# Mutating a nanobody against a phospholipid transport protein

An arginine stands at the edge of a mostly nonpolar patch on the target, the phospholipid transport system transporter-binding protein from Undibacterium. Its helix also presents alanines, a valine and an isoleucine, and the binder, a nanobody (VHH), lies across this surface. All structures and binding effects described here are computed, and experiments might show something different.

Target sequence: MYTVTGELSHDNANAVVAAGLSAIAAGQSAFDLSALTKIDSSAVAVMIAWQRQAIQKGVQLQFSGYSASLLSLLALYGLNEQFQLHTPERH

Starting nanobody: QVQLVETGGGLVQPGGSLRLSCTASGFTLSSEILTWYRQAPGKQRELVAVIPGEENGPNYTDSVRGRFTISRDNTKNMVYLQMNSLKPEDTAVYYCNVISDNSWGQGTQVTVSS

Predicted complex (target, then binder):
Amino acid sequence: MYTVTGELSHDNANAVVAAGLSAIAAGQSAFDLSALTKIDSSAVAVMIAWQRQAIQKGVQLQFSGYSASLLSLLALYGLNEQFQLHTPERH
Amino acid sequence: QVQLVETGGGLVQPGGSLRLSCTASGFTLSSEILTWYRQAPGKQRELVAVIPGEENGPNYTDSVRGRFTISRDNTKNMVYLQMNSLKPEDTAVYYCNVISDNSWGQGTQVTVSS
Repeated sequence: MYTVTGELSHDNANAVVAAGLSAIAAGQSAFDLSALTKIDSSAVAVMIAWQRQAIQKGVQLQFSGYSASLLSLLALYGLNEQFQLHTPERH
Repeated sequence: QVQLVETGGGLVQPGGSLRLSCTASGFTLSSEILTWYRQAPGKQRELVAVIPGEENGPNYTDSVRGRFTISRDNTKNMVYLQMNSLKPEDTAVYYCNVISDNSWGQGTQVTVSS
């Protein structure tokens, strides 16, 4: 599982993209978003970039630990069904 | 070295149209994820449109869907934002960006006012 850290904002989007692309290249497919400290609309573009690379490698990404804010952003761009969003297991 | 230059902004009346252009140098746009952002006074810079590649359709923020169209011309290494049915709420500085790069141009001012 790959833990995404730091801010996911327009000032930092390129670094976040690059780190996730490296994780996909290393065979990681489960992305934990719970450690992100700030999210803005650039998160949409970042997730699209990761998904594009994953598709090219034949990998299905799974996302967990996402916030309600991220879900709202994905819905604003019509992408709420384009990603595999994994909720934590319950009893 | 990536350089991005935005042009095409201006003053228009509500309901008007503008076409923004972004010229890239230092790399080829054809494989890049291209975006337009905007920043209104006192607000955070927000993603307006993204075009993920040649085979994937673009995505837009809800407030501009149906009015704005992002496109690319790989032969000219340019990206465009066609803005129709402009509203005063669209007033902002518009920036193009390549997601793989942290370079930002000066942007182009769009002002929608009667």

Residues are numbered sequentially along each chain, without an antibody numbering scheme, which makes that arginine the target's Arg52. Every mutation is in the nanobody. Each mutant is built from and compared with the reference, the best design so far, which at first is the starting nanobody.

## Ile99→Val + Asn102→Asp

In CDR3, Ile99 rests against target Val17 and Ala45, and Asn102 against target Asn14. What happens when the first loses a methyl group and the second becomes an acid?

The pair is predicted to diminish binding sharply. The mutant has no reliable placement on the target, so its contacts cannot be read. Lost nonpolar contact or the new charge could be responsible.

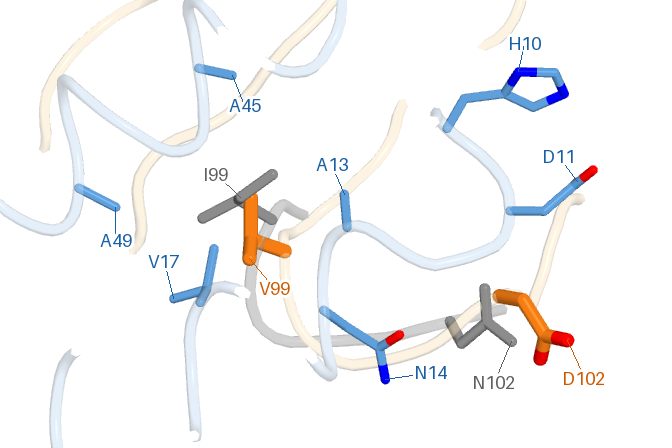
Ile99→Val + Asn102→Asp near target Asn14, Val17 and Ala45, with old side chains in gray, new ones in orange and target residues in blue. In every panel, a dashed line is a polar contact in that particular model; the discussion ignores those that don't recur across predictions.

## Gly53→Tyr

Gly53 in CDR2 only grazes target Arg52. How does a large aromatic side chain fare here?

Tyrosine is predicted to diminish binding greatly, and no dependable complex emerges. The ring may lack room, or the loop may need a backbone shape that glycine adopts more easily.

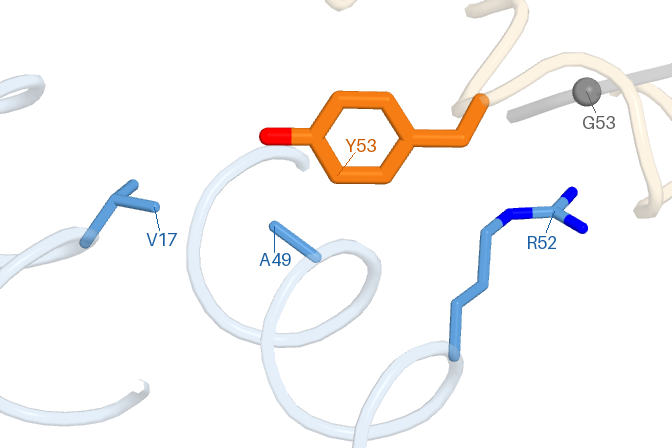
Gly53→Tyr with target Val17, Ala49 and Arg52.

## Asn102→Lys

The nanobody's Asn102 lays its neutral amide against target Asn14. What does a longer, positively charged lysine do?

It is predicted to diminish binding severely. With the docking uncertain, poor tolerance of length or charge at this spot is only an inference.

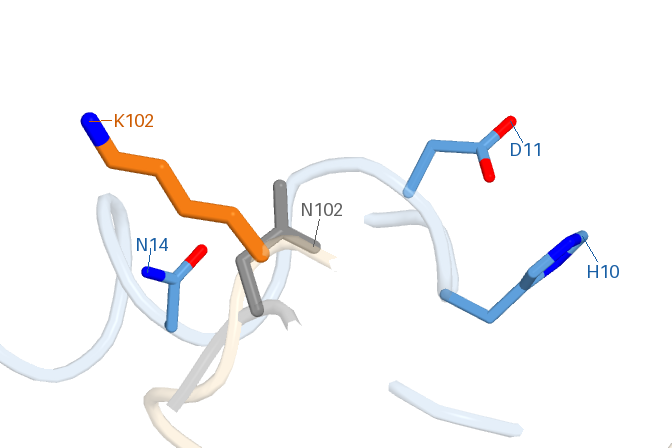
Asn102→Lys beside target His10, Asp11 and Asn14.

## Ser31→Gly + Asn102→Asp

Ser31 in CDR1 hydrogen-bonds to target Arg52 through its backbone, while Asn102 in CDR3 meets target Asn14. What follows from removing the serine side chain and making the asparagine acidic?

Predicted binding is greatly diminished, with no trustworthy arrangement of the two chains. Glycine can still make a backbone hydrogen bond, which casts suspicion on aspartate, though this mutant cannot separate the two.

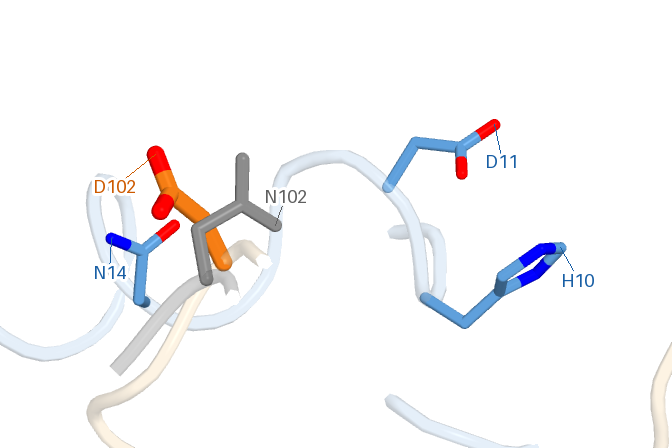
Asn102→Asp with target His10, Asp11 and Asn14.

## Ile99→Met

The branched side chain of nanobody Ile99 sits on target Val17 and Ala45. How does methionine, also nonpolar but unbranched, compare?

The swap is predicted to diminish binding steeply and leaves the nanobody's position unresolved. Nonpolar character alone seems insufficient, perhaps because a longer, more flexible chain fits these small residues less well.

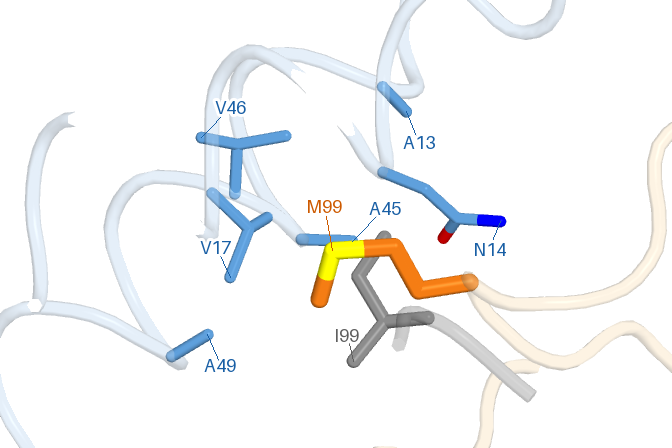
Ile99→Met among target Val17, Ala45, Val46 and Ala49.

## Pro52→Asp + Ile99→Ser

The nanobody's Pro52 touches target Ile48 and makes a backbone hydrogen bond to target Arg52, while its Ile99 covers target Val17 and Ala45. What if both become small and polar?

Together they are predicted to diminish binding heavily, and no contacts can be assigned with confidence. Serine probably covers the nonpolar patch poorly, although aspartate may share the blame.

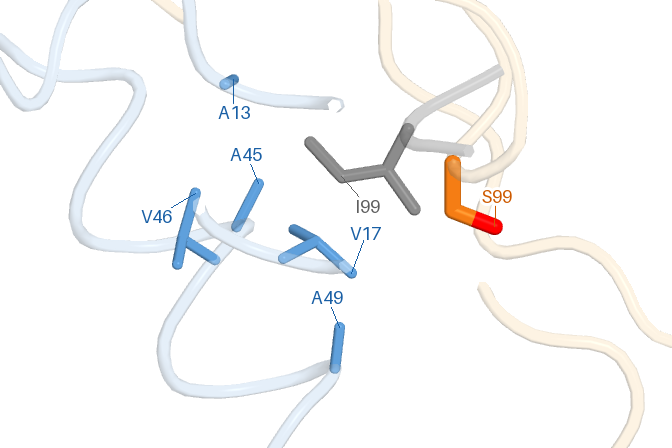
Ile99→Ser facing target Val17, Ala45 and Ala49.

## Asn59→Asp + Asn102→Tyr

Asn59 in CDR2 lies against target Leu79, and Asn102 in CDR3 against target Asn14. How does the interface take an acid at the first and an aromatic ring at the second?

This combination is predicted to diminish binding by a wide margin, yielding no convincing complex. Charge beside a leucine and bulk in CDR3 are both plausible costs.

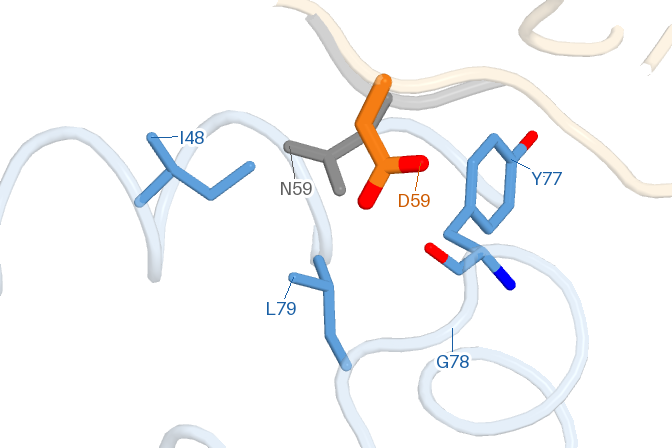
Asn59→Asp near target Ile48, Tyr77 and Leu79.

## Asn59→Gly + Asn102→Asp

The same nanobody asparagines contact target Leu79 and Asn14, respectively. What if position 59 loses its side chain and position 102 takes the acid?

Binding is predicted to diminish drastically. The bound geometry is uncertain, but glycine would give up side-chain contact with the leucine, and aspartate may carry its own penalty.

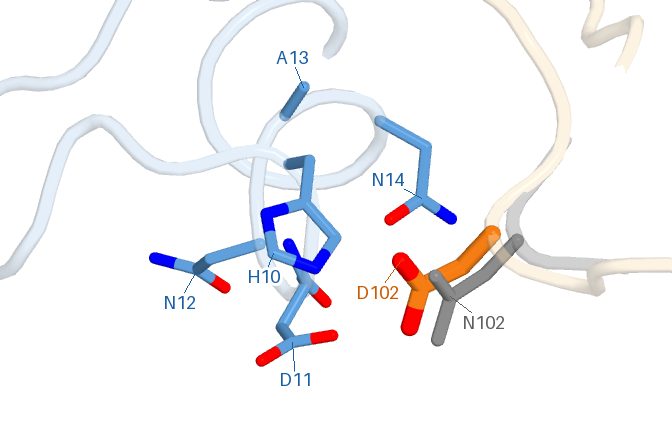
Asn102→Asp alongside the target stretch from His10 to Asn14.

## Asn102→Asp

Aspartate has nearly the shape of nanobody Asn102, which leans on target Asn14. What does this mutation do alone?

By itself it is predicted to diminish binding strongly, again without a settled placement. The acid may be repelled by nearby target Asp11, and it lacks the amide's hydrogen-bond donor. It could account for the earlier losses that included it, so those mutants say little about their other mutations.

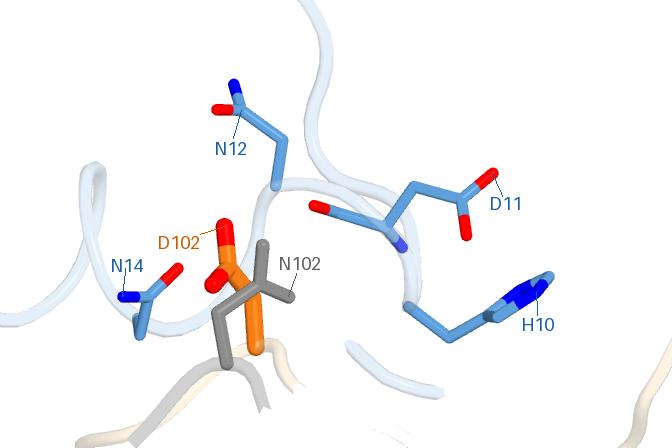
Asn102→Asp with target His10, Asp11, Asn12 and Asn14.

## Ser31→Gly + Pro52→Glu

Nanobody Ser31 and Pro52 both hydrogen-bond to target Arg52 through their backbones, and the proline also touches target Ile48. How do glycine and glutamate fare in their places?

The pair is predicted to boost binding and becomes the reference. Both backbone bonds persist, and Glu52 keeps the contact with target Ile48, so the contacts do not explain the gain. An acid near the arginine may be favorable, but no salt bridge appears, and neither mutation can be credited alone.

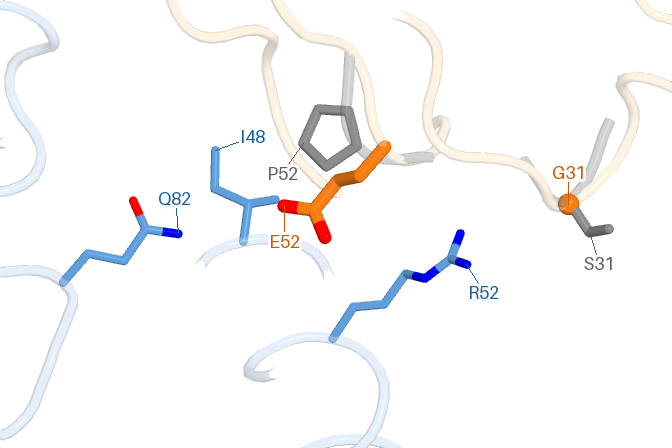
Ser31→Gly + Pro52→Glu with target Ile48, Arg52 and Gln82.

## Thr35→Tyr + Asn59→Asp

Thr35 in CDR1 just brushes target Ala45, while Asn59 in CDR2 meets target Leu79. What comes of enlarging the first and charging the second?

These mutations are predicted to diminish binding sharply, leaving no reliable view of the interface. Tyrosine may crowd the target helix, and aspartate may be costly to bury beside leucine. Neither is tested alone.

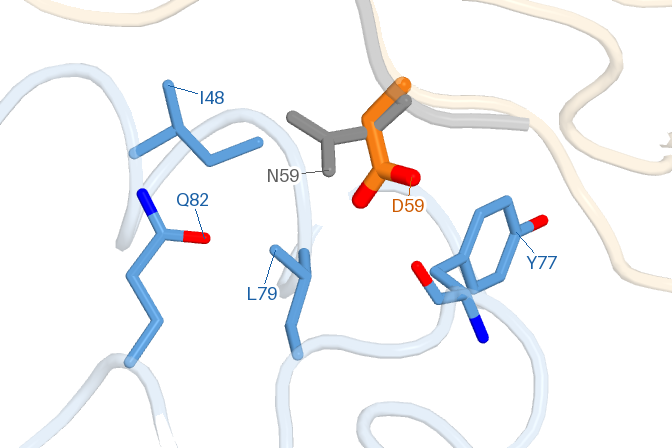
Asn59→Asp beside target Ile48, Tyr77, Leu79 and Gln82.

## Asn102→Gly

In the current reference, nanobody Asn102 touches target Asn14 and hydrogen-bonds to the backbone of target Asp11. What happens without its side chain?

Glycine is predicted to boost binding, and it is carried forward. The hydrogen bond disappears and Gly102 scarcely reaches target Asn14, so direct contacts offer no explanation. Glycine may ease the CDR3 turn while avoiding the charges that aspartate and lysine bring.

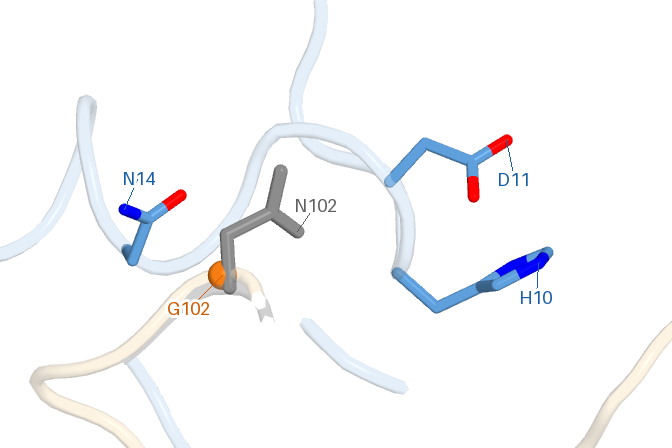
Asn102→Gly near target His10, Asp11 and Asn14.

## Glu32→Met + Ile99→Trp

Glu32 in CDR1 has only marginal contact with target Arg52, whereas Ile99 in CDR3 presses on target Val17 and Ala45. How do two large hydrophobic replacements fare?

They are predicted to diminish binding greatly, and the mutant cannot be placed with confidence. Tryptophan may be too bulky for a spot that seems to suit isoleucine's shape. Removing an acid near the arginine could also contribute.

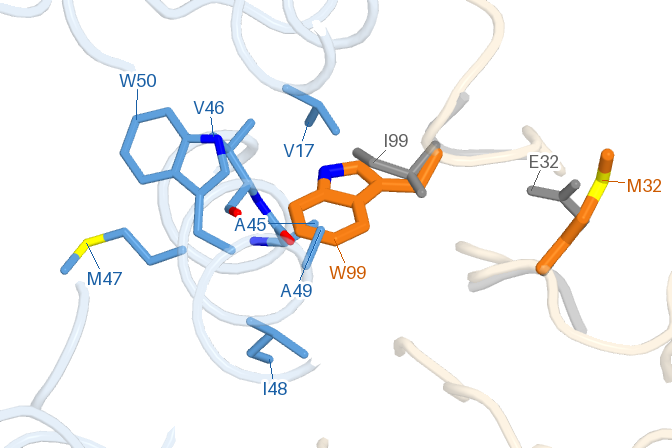
Glu32→Met + Ile99→Trp with target Val17, Ala45, Ile48 and Ala49.

## Ile33→Leu + Asp101→Gln

Ile33 in CDR1 contacts target Ile48, Ala49 and Arg52, and Asp101 in CDR3 skims target Asn14. What results from moving the isoleucine's branch and replacing the acid with an amide?

A boost in binding is predicted, making this mutant the reference. Leu33 keeps target Ile48 and Ala49 but leaves Arg52, Gln101 remains peripheral, and nanobody Tyr37 loses its contact with target His10. The contacts do not account for the gain, although shedding a negative charge in CDR3 might.

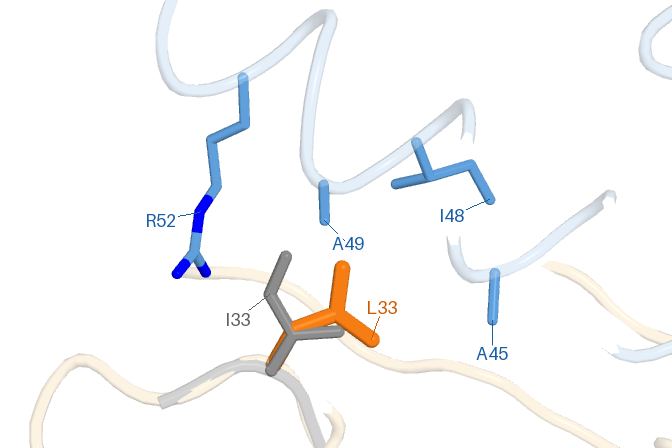
Ile33→Leu against target Ala45, Ile48, Ala49 and Arg52.

## Gly31→Pro

The backbone of nanobody Gly31 hydrogen-bonds to target Arg52. What if the most flexible residue gives way to the most constrained?

Proline is predicted to diminish binding. The hydrogen bond survives, so the cost may lie in loop strain that serine and glycine avoid.

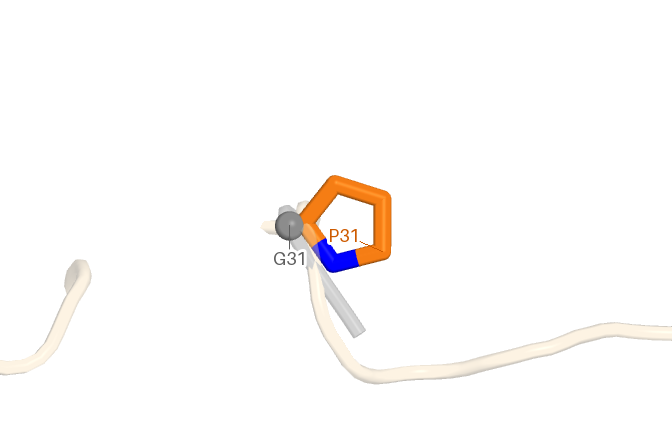
Gly31→Pro, with no target residue close enough to be drawn.

## Leu33→Lys + Asn59→Ser

Nanobody Leu33 rests on target Ile48 and Ala49, and nanobody Asn59 on target Leu79. What is the effect of a positive charge at the first and a shorter polar group at the second?

The mutations are predicted to diminish binding severely, with no clear docking arrangement. Lysine would bring charge onto a nonpolar surface near target Arg52, a likely penalty, though serine's share is unknown.

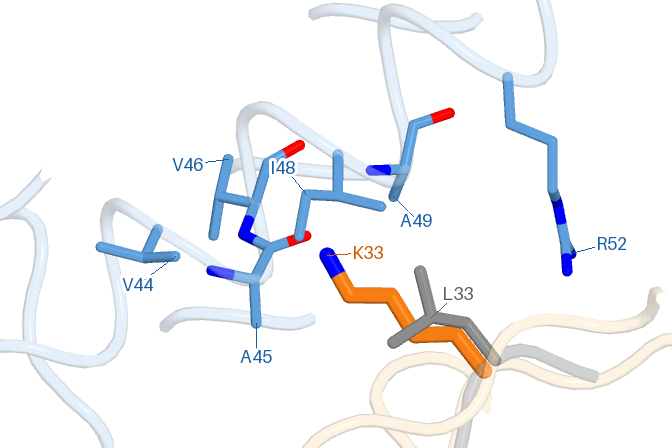
Leu33→Lys near target Ala45, Ile48, Ala49 and Arg52.

## Asn59→Val

The polar Asn59 of CDR2 touches target Leu79. How does a branched hydrocarbon of similar size compare?

Valine is predicted to boost binding and joins the reference. It keeps target Leu79 and also reaches Ile48 and Tyr77, while the nanobody's framework Leu47 gains contact with target Ala45. The likely reason is that valine fills out a hydrophobic cluster without the cost of stripping water from an amide.

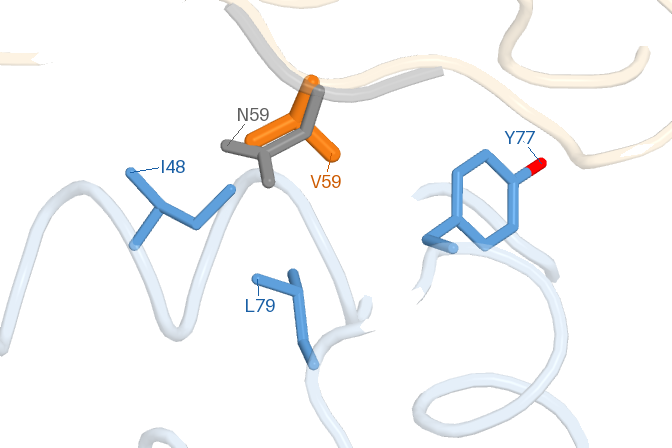
Asn59→Val among target Ile48, Tyr77 and Leu79.

## Gly31→Glu + Ile99→Asn

Nanobody Gly31 bonds through its backbone to target Arg52, and nanobody Ile99 now spans target Val17, Ala45 and Ala49. What do an acid at the first and an amide at the second achieve?

Jointly they are predicted to diminish binding steeply. Glu31 retains the backbone bond and adds a salt bridge to the arginine, but Asn99 holds only target Val17, and nanobody Trp104 loses target His10. An exposed salt bridge often earns little, and here it probably cannot repay the lost packing.

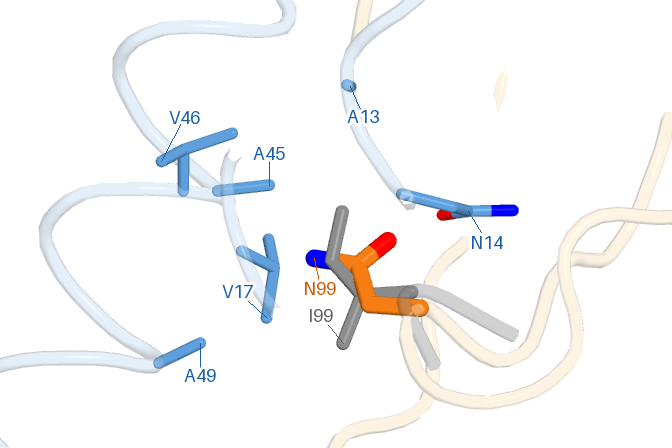
Ile99→Asn with target Val17, Ala45 and Ala49.

## Leu33→Ile

Leu33 in CDR1 lies on target Ile48 and Ala49. What happens when the original isoleucine returns?

Predicted binding is essentially unchanged, and the reference keeps leucine. Ile33 regains contact with target Arg52, while nanobody Glu52 loses its own packing against that arginine. The two isomers appear interchangeable, which suggests that Asp101→Gln drove the earlier paired gain, although position 59 has changed since then.

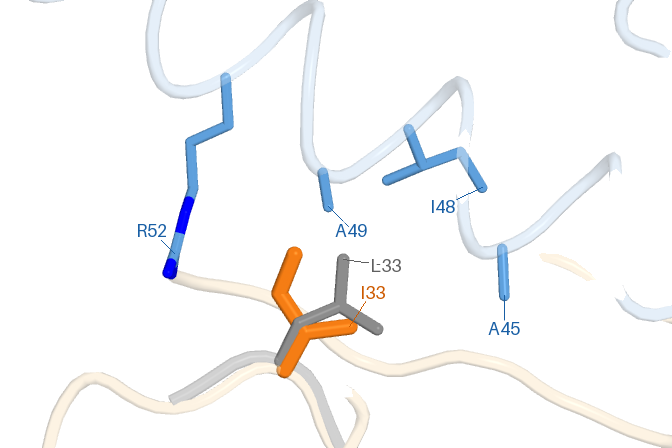
Leu33→Ile beside target Ala45, Ile48, Ala49 and Arg52.

## The final design and what the target favors

The best design carries Ser31→Gly + Ile33→Leu + Pro52→Glu + Asn59→Val + Asp101→Gln + Asn102→Gly. Together these are predicted to boost binding greatly over the start, and the interface is modelled with confidence.

Final nanobody: QVQLVETGGGLVQPGGSLRLSCTASGFTLSGELLTWYRQAPGKQRELVAVIEGEENGPVYTDSVRGRFTISRDNTKNMVYLQMNSLKPEDTAVYYCNVISQGSWGQGTQVTVSS

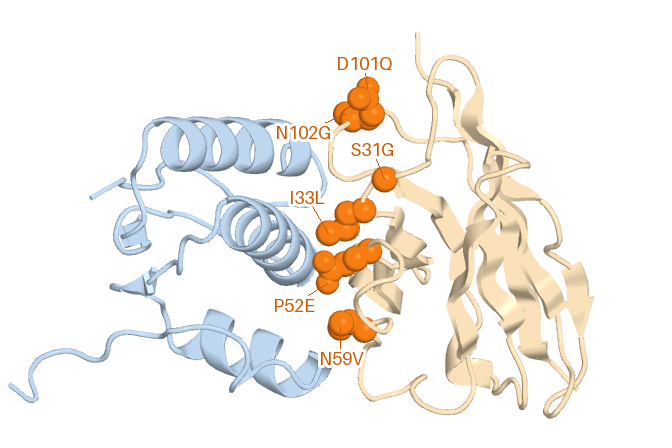
The whole final complex, with the target in pale blue, the nanobody in pale orange and side chains that differ from the start as orange spheres.

The predictions favor branched, medium-sized hydrophobic residues over the target's nonpolar face. These are isoleucine at nanobody position 99 against target Val17, Ala45 and Ala49, leucine or isoleucine at 33 against target Ile48 and Ala49, and valine at 59 against target Ile48, Tyr77 and Leu79. Target Arg52 is met by the backbone of nanobody Gly31 and by packing from Glu52, a combination favored as a pair. At the CDR3 edge, the preference is for glycine at 102 and possibly a neutral residue at 101.

Unmutated nanobody residues carry the rest of the modelled interface, with their alternatives untested. Leu47 contacts target Ser41, Val44, Ala45 and Tyr77, Val50 meets target Ile48, and Tyr37 meets target Ser42. Arg45 and Trp104 touch target His10, Thr61 touches target Tyr77, and Asp62 and Arg65 hydrogen-bond to the backbone of target Leu76.

In the nanobody, the predictions disfavor either charge at 102, tyrosine at 53, proline at 31 and even methionine in place of Ile99. Paired mutants also caution, less directly, against polar or bulky residues at 99 and charge at 33 or 59. Overall, they favor a close nonpolar fit at the center over extra polar bonds at the rim.